# Designing a nanobody against a transcriptional repressor

The target, an alphaproteobacterial transcriptional repressor or one domain of it: MNLINLENASKKDLDIILNDCGWRQTKQRVVLLKTIFNGIDKHFSVNSIEQVLKDNGSFFSYTTLFENLNTLTDKGYLKRLTCDKRYFYDTNTSDHIHVFNEDENKIYDYEEYKIIHKDLPIPACLDLLKEYSLVINLKKK

The starting nanobody: EVQLVESGGGLVQTGDSLRLSCAASGSDSPFVYMAWFRQAPGKQRELVARVILLTQKDYADFAKVRFTISRDTAKQTVYLQMSSLRPEDTAVYYCAVRRGGRDYWGQGTQVTVSS

In silico complex, binder last:
Amino acid sequence: MNLINLENASKKDLDIILNDCGWRQTKQRVVLLKTIFNGIDKHFSVNSIEQVLKDNGSFFSYTTLFENLNTLTDKGYLKRLTCDKRYFYDTNTSDHIHVFNEDENKIYDYEEYKIIHKDLPIPACLDLLKEYSLVINLKKK
Amino acid sequence: EVQLVESGGGLVQTGDSLRLSCAASGSDSPFVYMAWFRQAPGKQRELVARVILLTQKDYADFAKVRFTISRDTAKQTVYLQMSSLRPEDTAVYYCAVRRGGRDYWGQGTQVTVSS
């Protein structure tokens, strides 16, 4: 997985993303970038990343955070997924299949979901679609 | 449209050095991922090296000591410096970049290392 990791990024590395987004370097934006791009594949919502930042002592307005995440998406650093009126962001921007589980309010990579839920019937033909950006929505009964 | 032009391949002797270049065009935003892959006859394409941003470099095990990847962001160009070349390095070398979640590939440049 070719994931961006900014935990030990130089100023020059940070400036590539900041300049591309039209942003000045601020403490708040550096913390945001390092939290999102830490080399770990993740999915998150505005609310979930807001909570992570808050737990680490960094406070963002929802509006500022939403705007920043969407700018990163527009520039190709994140992928935004829309699942039944919900938005999620993915640090893996390649085409791959997702599963949204409504009971858990949680989104998974399809390959991860197959491993966790191997006793549930998900059609194997979906492996043929892994070069597509697709979200499978597992709705409540 | 994203376009990639590789250059610098050729026929060399064991122990020689070679520098590959790849110029990328067709995007107003920087190419954050730039990489070199190779494919020997009858083998699958494999990563040689990649650079993410400027300083985050990954190398395949076979390349860690002998090859160096670098980039010129102003020219949107990625380089592969290959040293101490061996016959098993004979392959077509491909440049790759990523933009908007898609990978784009060059047409490749042949590197042949004779005994």

The site spans the target's N-terminal residues M1 to L6, a helix bearing D13, I16, I17 and D20, and the stretches D74 to Y77 and T93 to D95. Numbering runs sequentially along each chain, not by an antibody scheme. Every structure and effect described here comes from computer prediction rather than measurement.

Each design makes substitutions in the current lead, initially the starting nanobody, and is compared with it.

## The CDR loops and the target's helix

What does R98Y do in CDR3?

Result: Predicted binding is improved, and this becomes the current lead. Arginine only grazes target N2 and T93, whereas tyrosine hydrogen-bonds to T93 and the S94 backbone. The rigid ring probably positions its polar tip better.

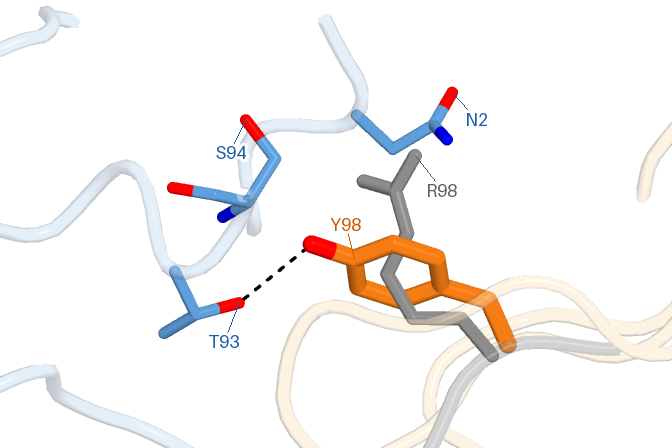
R98Y with target N2, T93 and S94; close-ups show the old side chain in gray, the new in orange and target residues in blue. Only one of the repeated predictions is pictured each time, with dashes for its possible hydrogen bonds; the description keeps to bonds found in a majority of the models.

What happens with L54Q in CDR2 plus G100H in CDR3?

Result: The design is predicted to bind more tightly, and both substitutions carry forward. Glutamine keeps leucine's contacts with target K12 and D13, while histidine rests against target G76, which glycine hardly reaches. Binder I52 loses contact with target I4. Neither substitution can be credited alone.

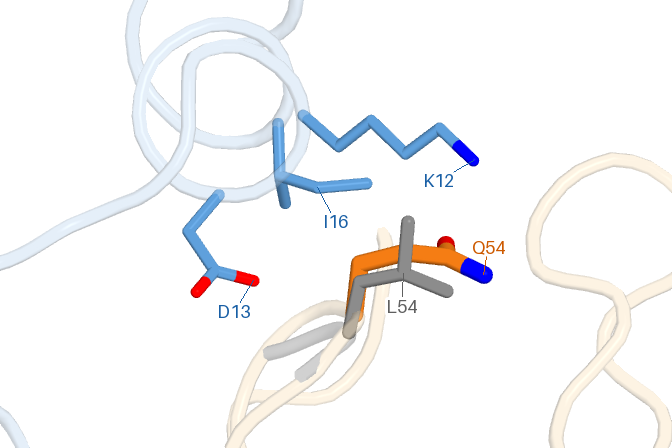
L54Q with target K12, D13 and I16.

How does S29A in CDR1 fare with L53P in CDR2?

Result: Predicted binding is sharply reduced, and no reliable pose emerges. Alanine cannot make serine's hydrogen bond to target D20. Proline replaces a leucine nestled against target D13, I16 and I17, and may also distort the loop.

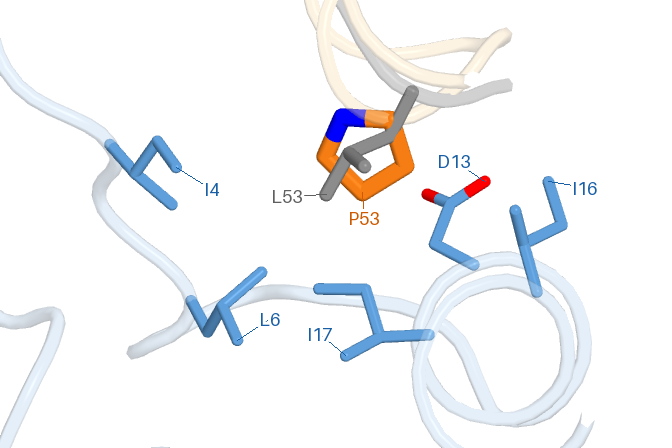
L53P with target I4, L6, D13, I16 and I17.

What is the effect of V32I in CDR1?

Result: Predicted binding is essentially unchanged, so the current lead stays. Both side chains lie against target I4 and Y77, suggesting that an extra carbon fits but adds little.

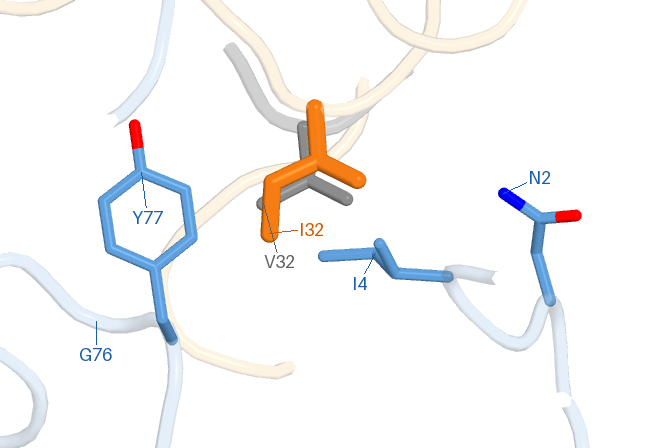
V32I with target N2, I4, G76 and Y77.

What follows from Q56F in CDR2 with G101F in CDR3?

Result: The pair is predicted to destabilize the complex greatly, leaving its arrangement uncertain. Phenylalanine cannot reproduce glutamine's hydrogen bond to the target N5 backbone, and a ring at binder position 101 may crowd target T93 to D95.

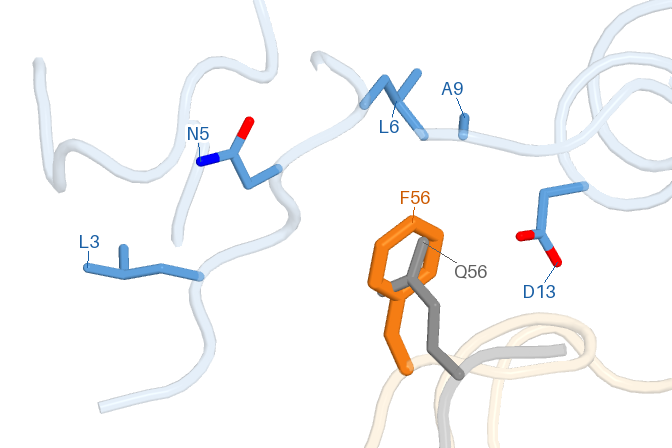
Q56F with target L3, N5, L6, A9 and D13.

And P30L in CDR1 with T55V in CDR2?

Result: This design is predicted to bind far more weakly, without a dependable pose. Proline sits against target I16 and D20 and may brace its loop. Valine resembles threonine in shape but lacks the hydroxyl that bonds to target D13. Either loss could matter.

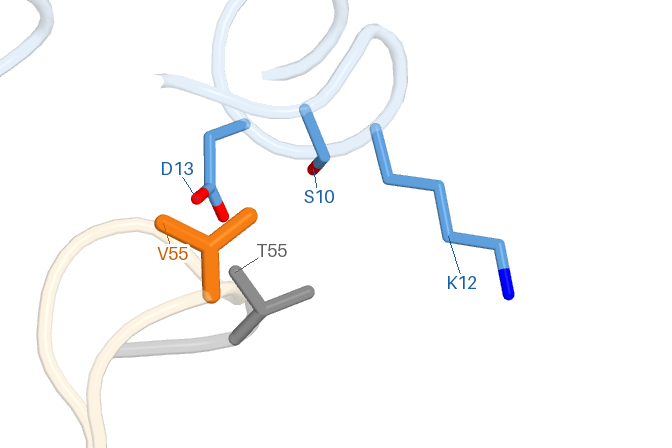
T55V, overlaid on the earlier design's pose, with target S10, K12 and D13.

What does L53F do in CDR2?

Result: It is expected to reduce affinity. The ring reaches target I4, L6 and Y77 but leaves I17, and binder Y98 loses its bond to the target S94 backbone. The extra bulk may shift how the nanobody sits.

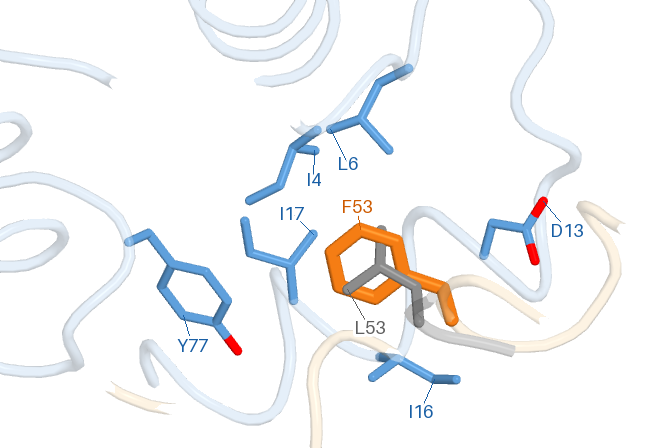
L53F with target I4, L6, D13, I16, I17 and Y77.

## Around the target's N-terminus and T93 loop

How does Q56T in CDR2 combine with G101S in CDR3?

Result: Predicted binding is greatly reduced. Threonine bonds to target D13 instead of the N5 backbone, and serine bonds to the target T93 backbone. These new bonds apparently cannot make up for losing glutamine's reach, glycine's flexibility or both.

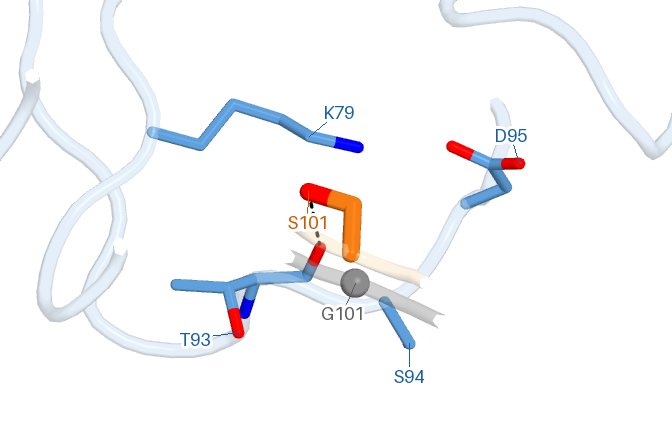
G101S with target K79, T93, S94 and D95.

What happens with Y33L in CDR1?

Result: The design is predicted to bind more weakly. Tyrosine has no consistent target contact in the current lead, while leucine touches target N2. A nonpolar side chain may be a poor partner for that amide.

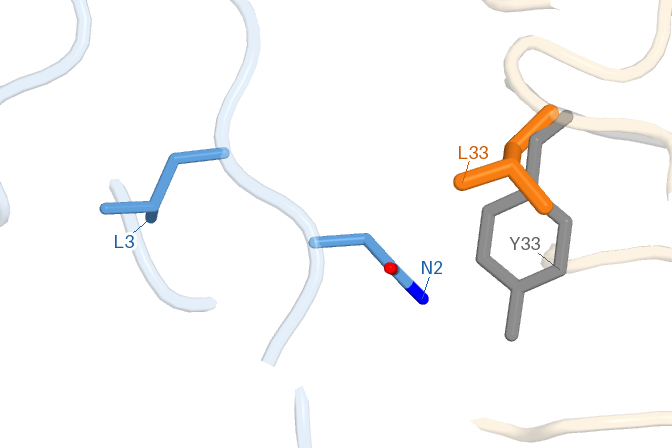
Y33L with target N2 and L3.

What about Y33V alongside G101L in CDR3?

Result: The pair is expected to reduce affinity. Valine touches target N2, and leucine spreads over target M1 and N92 to S94, but binder Y98 loses its bond to the S94 backbone. Added contact need not mean a better fit.

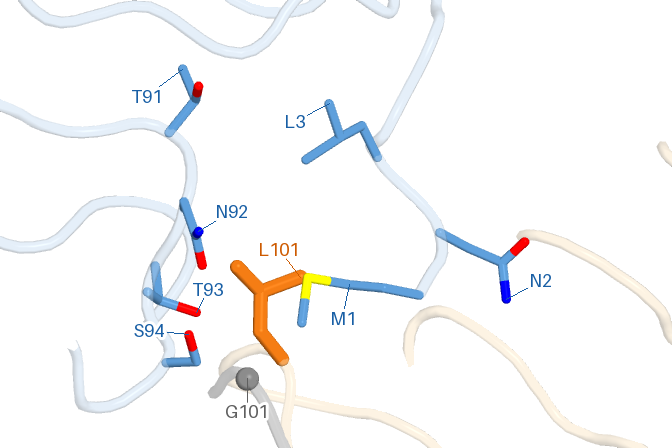
G101L, with the old binder overlaid on the new pose, near target M1 to L3 and T91 to S94.

What is the effect of H100K in CDR3?

Result: Predicted binding is about the same, and histidine stays. Lysine still meets target G76 and adds a hydrogen bond to the D74 backbone. Restraining its flexible chain may offset that gain.

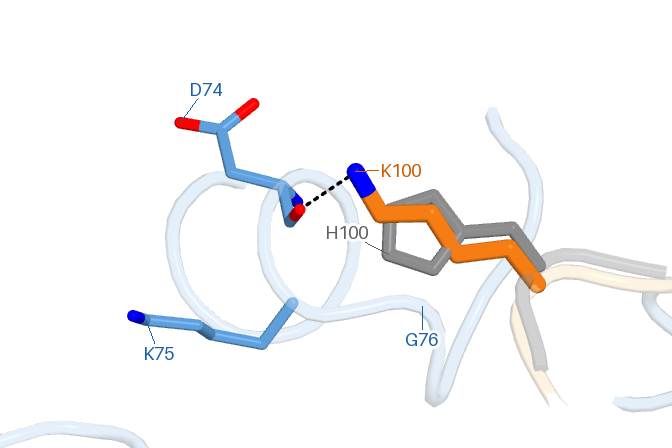
H100K with target D74, K75 and G76.

What does Y33S do in CDR1?

Result: It is expected to enhance affinity, and the design becomes the current lead. Serine hydrogen-bonds to target N2, while binder I52 regains contact with target I4 and binder Q56 settles against target N5. Given the leucine and valine designs, the hydroxyl probably matters as well as the smaller size.

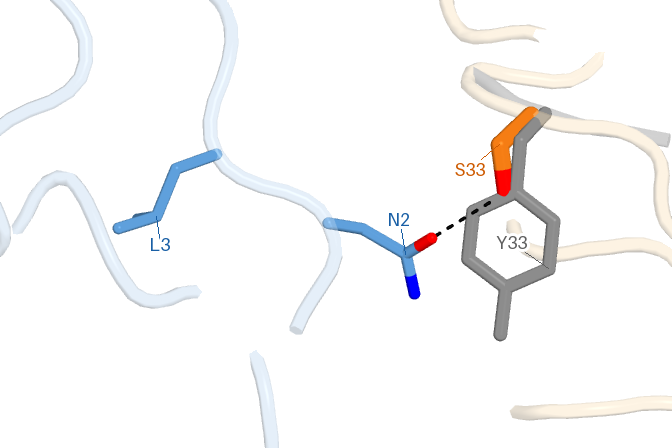
Y33S with target N2 and L3.

## CDR2 and its flanking loops

How does T55K fare in CDR2?

Result: Predicted binding is reduced. Lysine keeps the backbone bond and packing with target D13 but loses threonine's side-chain hydrogen bond. Despite the opposite charges, no salt bridge appears, so a short hydroxyl seems the better match.

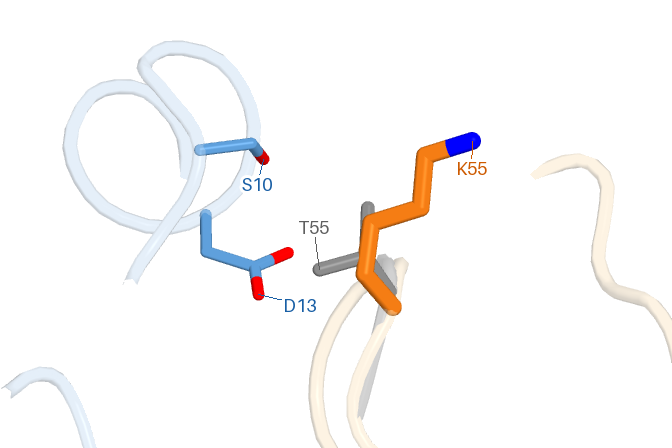
T55K with target S10 and D13.

What follows from I52Q in CDR2?

Result: This substitution is predicted to destabilize the complex severely. Glutamine stays beside target N2 but abandons I4, and binder R50, Q56 and Y98 each lose a contact. A polar amide probably cannot replace isoleucine's hydrophobic fit against target I4.

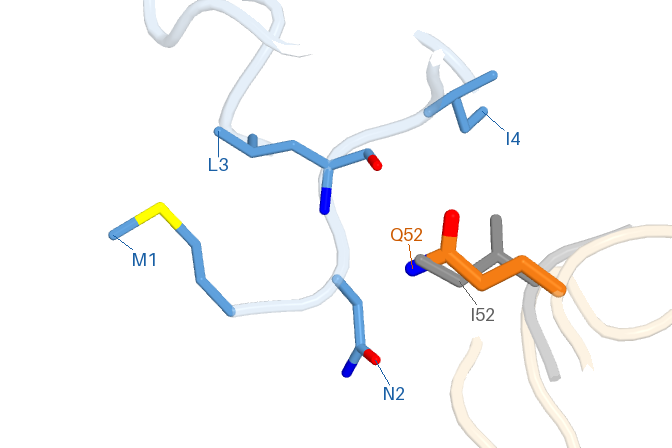
I52Q with target M1, N2, L3 and I4.

What happens with R50T in CDR2 plus G101D in CDR3?

Result: The design is predicted to bind much more weakly. Threonine loses arginine's hydrogen bond to target N2, and aspartate brings a like charge near target D95. Binder R99 also loses its salt bridge to target D20 and its bond to the K75 backbone. Repulsion may contribute, though the substitutions are not separated.

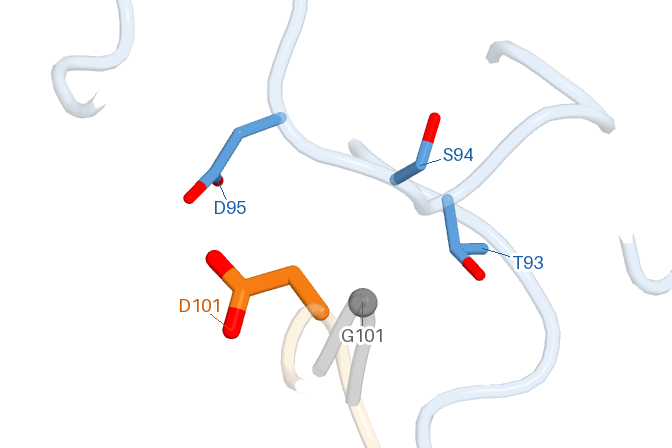
G101D with target T93, S94 and D95.

How do Y98G and D103I fare together in CDR3?

Result: The pair is expected to reduce affinity greatly. Glycine gives up tyrosine's packing on target N2 and its bonds to T93 and S94. Binder D103 only brushes target N2, and isoleucine makes no lasting contact, so the missing tyrosine is the likelier cause.

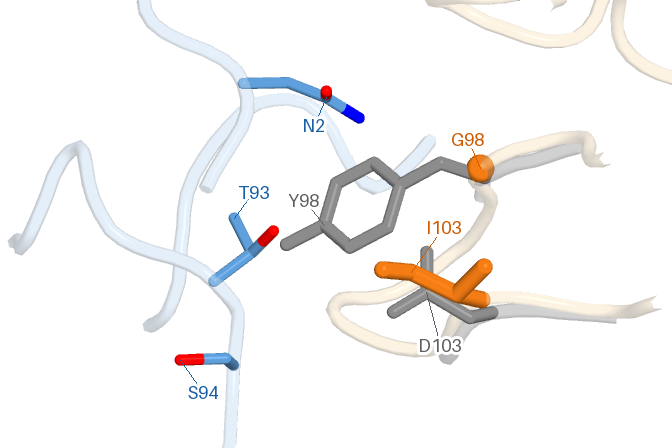
Y98G and D103I with target N2, T93 and S94.

What does L53Y do in CDR2?

Result: Predicted binding is sharply reduced. Tyrosine reaches target I4 and L6 and bonds to the N5 backbone, but leaves I17. Binder S33, R50 and I52 all lose hold of target N2. Like phenylalanine, it seems too bulky here.

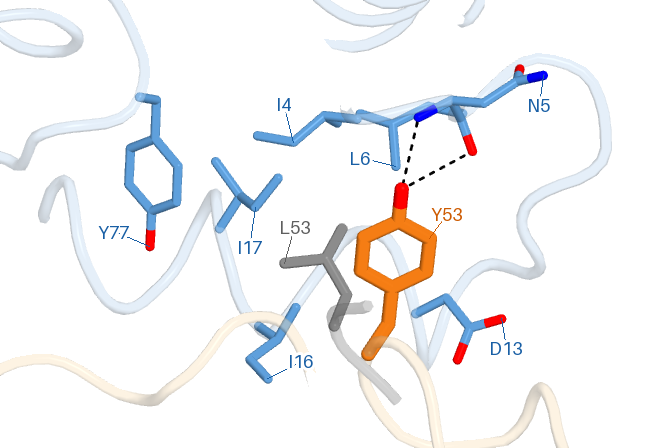
L53Y with target I4, N5, L6, D13, I16, I17 and Y77.

What is the effect of V32F in CDR1?

Result: The design is predicted to bind more weakly. Phenylalanine keeps valine's contacts with target I4 and Y77 and adds N2, but binder R99 loses its links to target D20 and K75. The ring may push CDR3 aside.

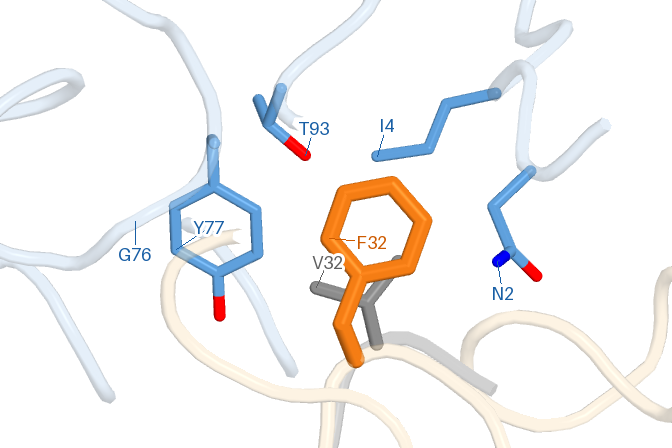
V32F with target N2, I4, G76, Y77 and T93.

## The whole interface

The best design carries Y33S, L54Q, R98Y and G100H. It is predicted, with a confidently modelled interface, to bind far more tightly than the starting nanobody.

Its sequence: EVQLVESGGGLVQTGDSLRLSCAASGSDSPFVSMAWFRQAPGKQRELVARVILQTQKDYADFAKVRFTISRDTAKQTVYLQMSSLRPEDTAVYYCAVYRHGRDYWGQGTQVTVSS

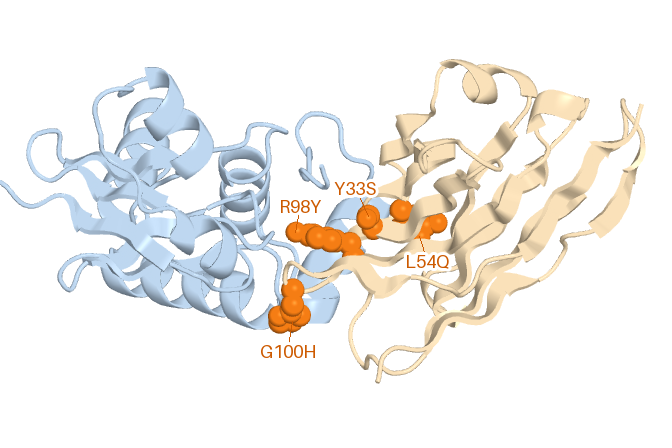
The final complex, with the target pale blue, the binder pale orange and side chains that differ from the start as orange spheres.

What does this target want from a binder? The predictions favor aliphatic side chains of modest size on its hydrophobic surface: binder V32 (or isoleucine) against target I4 and Y77, I52 against I4, and L53 against I16 and I17.

Around these, they favor well-placed polar groups. Binder S33 and R50 bond to target N2, T55 to D13, Y98 to T93 and S94, and Q56 to the backbone of L3 and N5. Binder S29 and R99 engage target D20, and histidine or lysine at binder position 100 covers target G76. The evidence for S29, R50 and Q56 comes only from paired substitutions.

The predictions disfavor aromatic rings at binder positions 32 and 53, leucine at 33, glutamine at 52 and lysine at 55. Glycine looks safest at 101, especially compared with an acid near target D95, although every replacement there accompanies another substitution.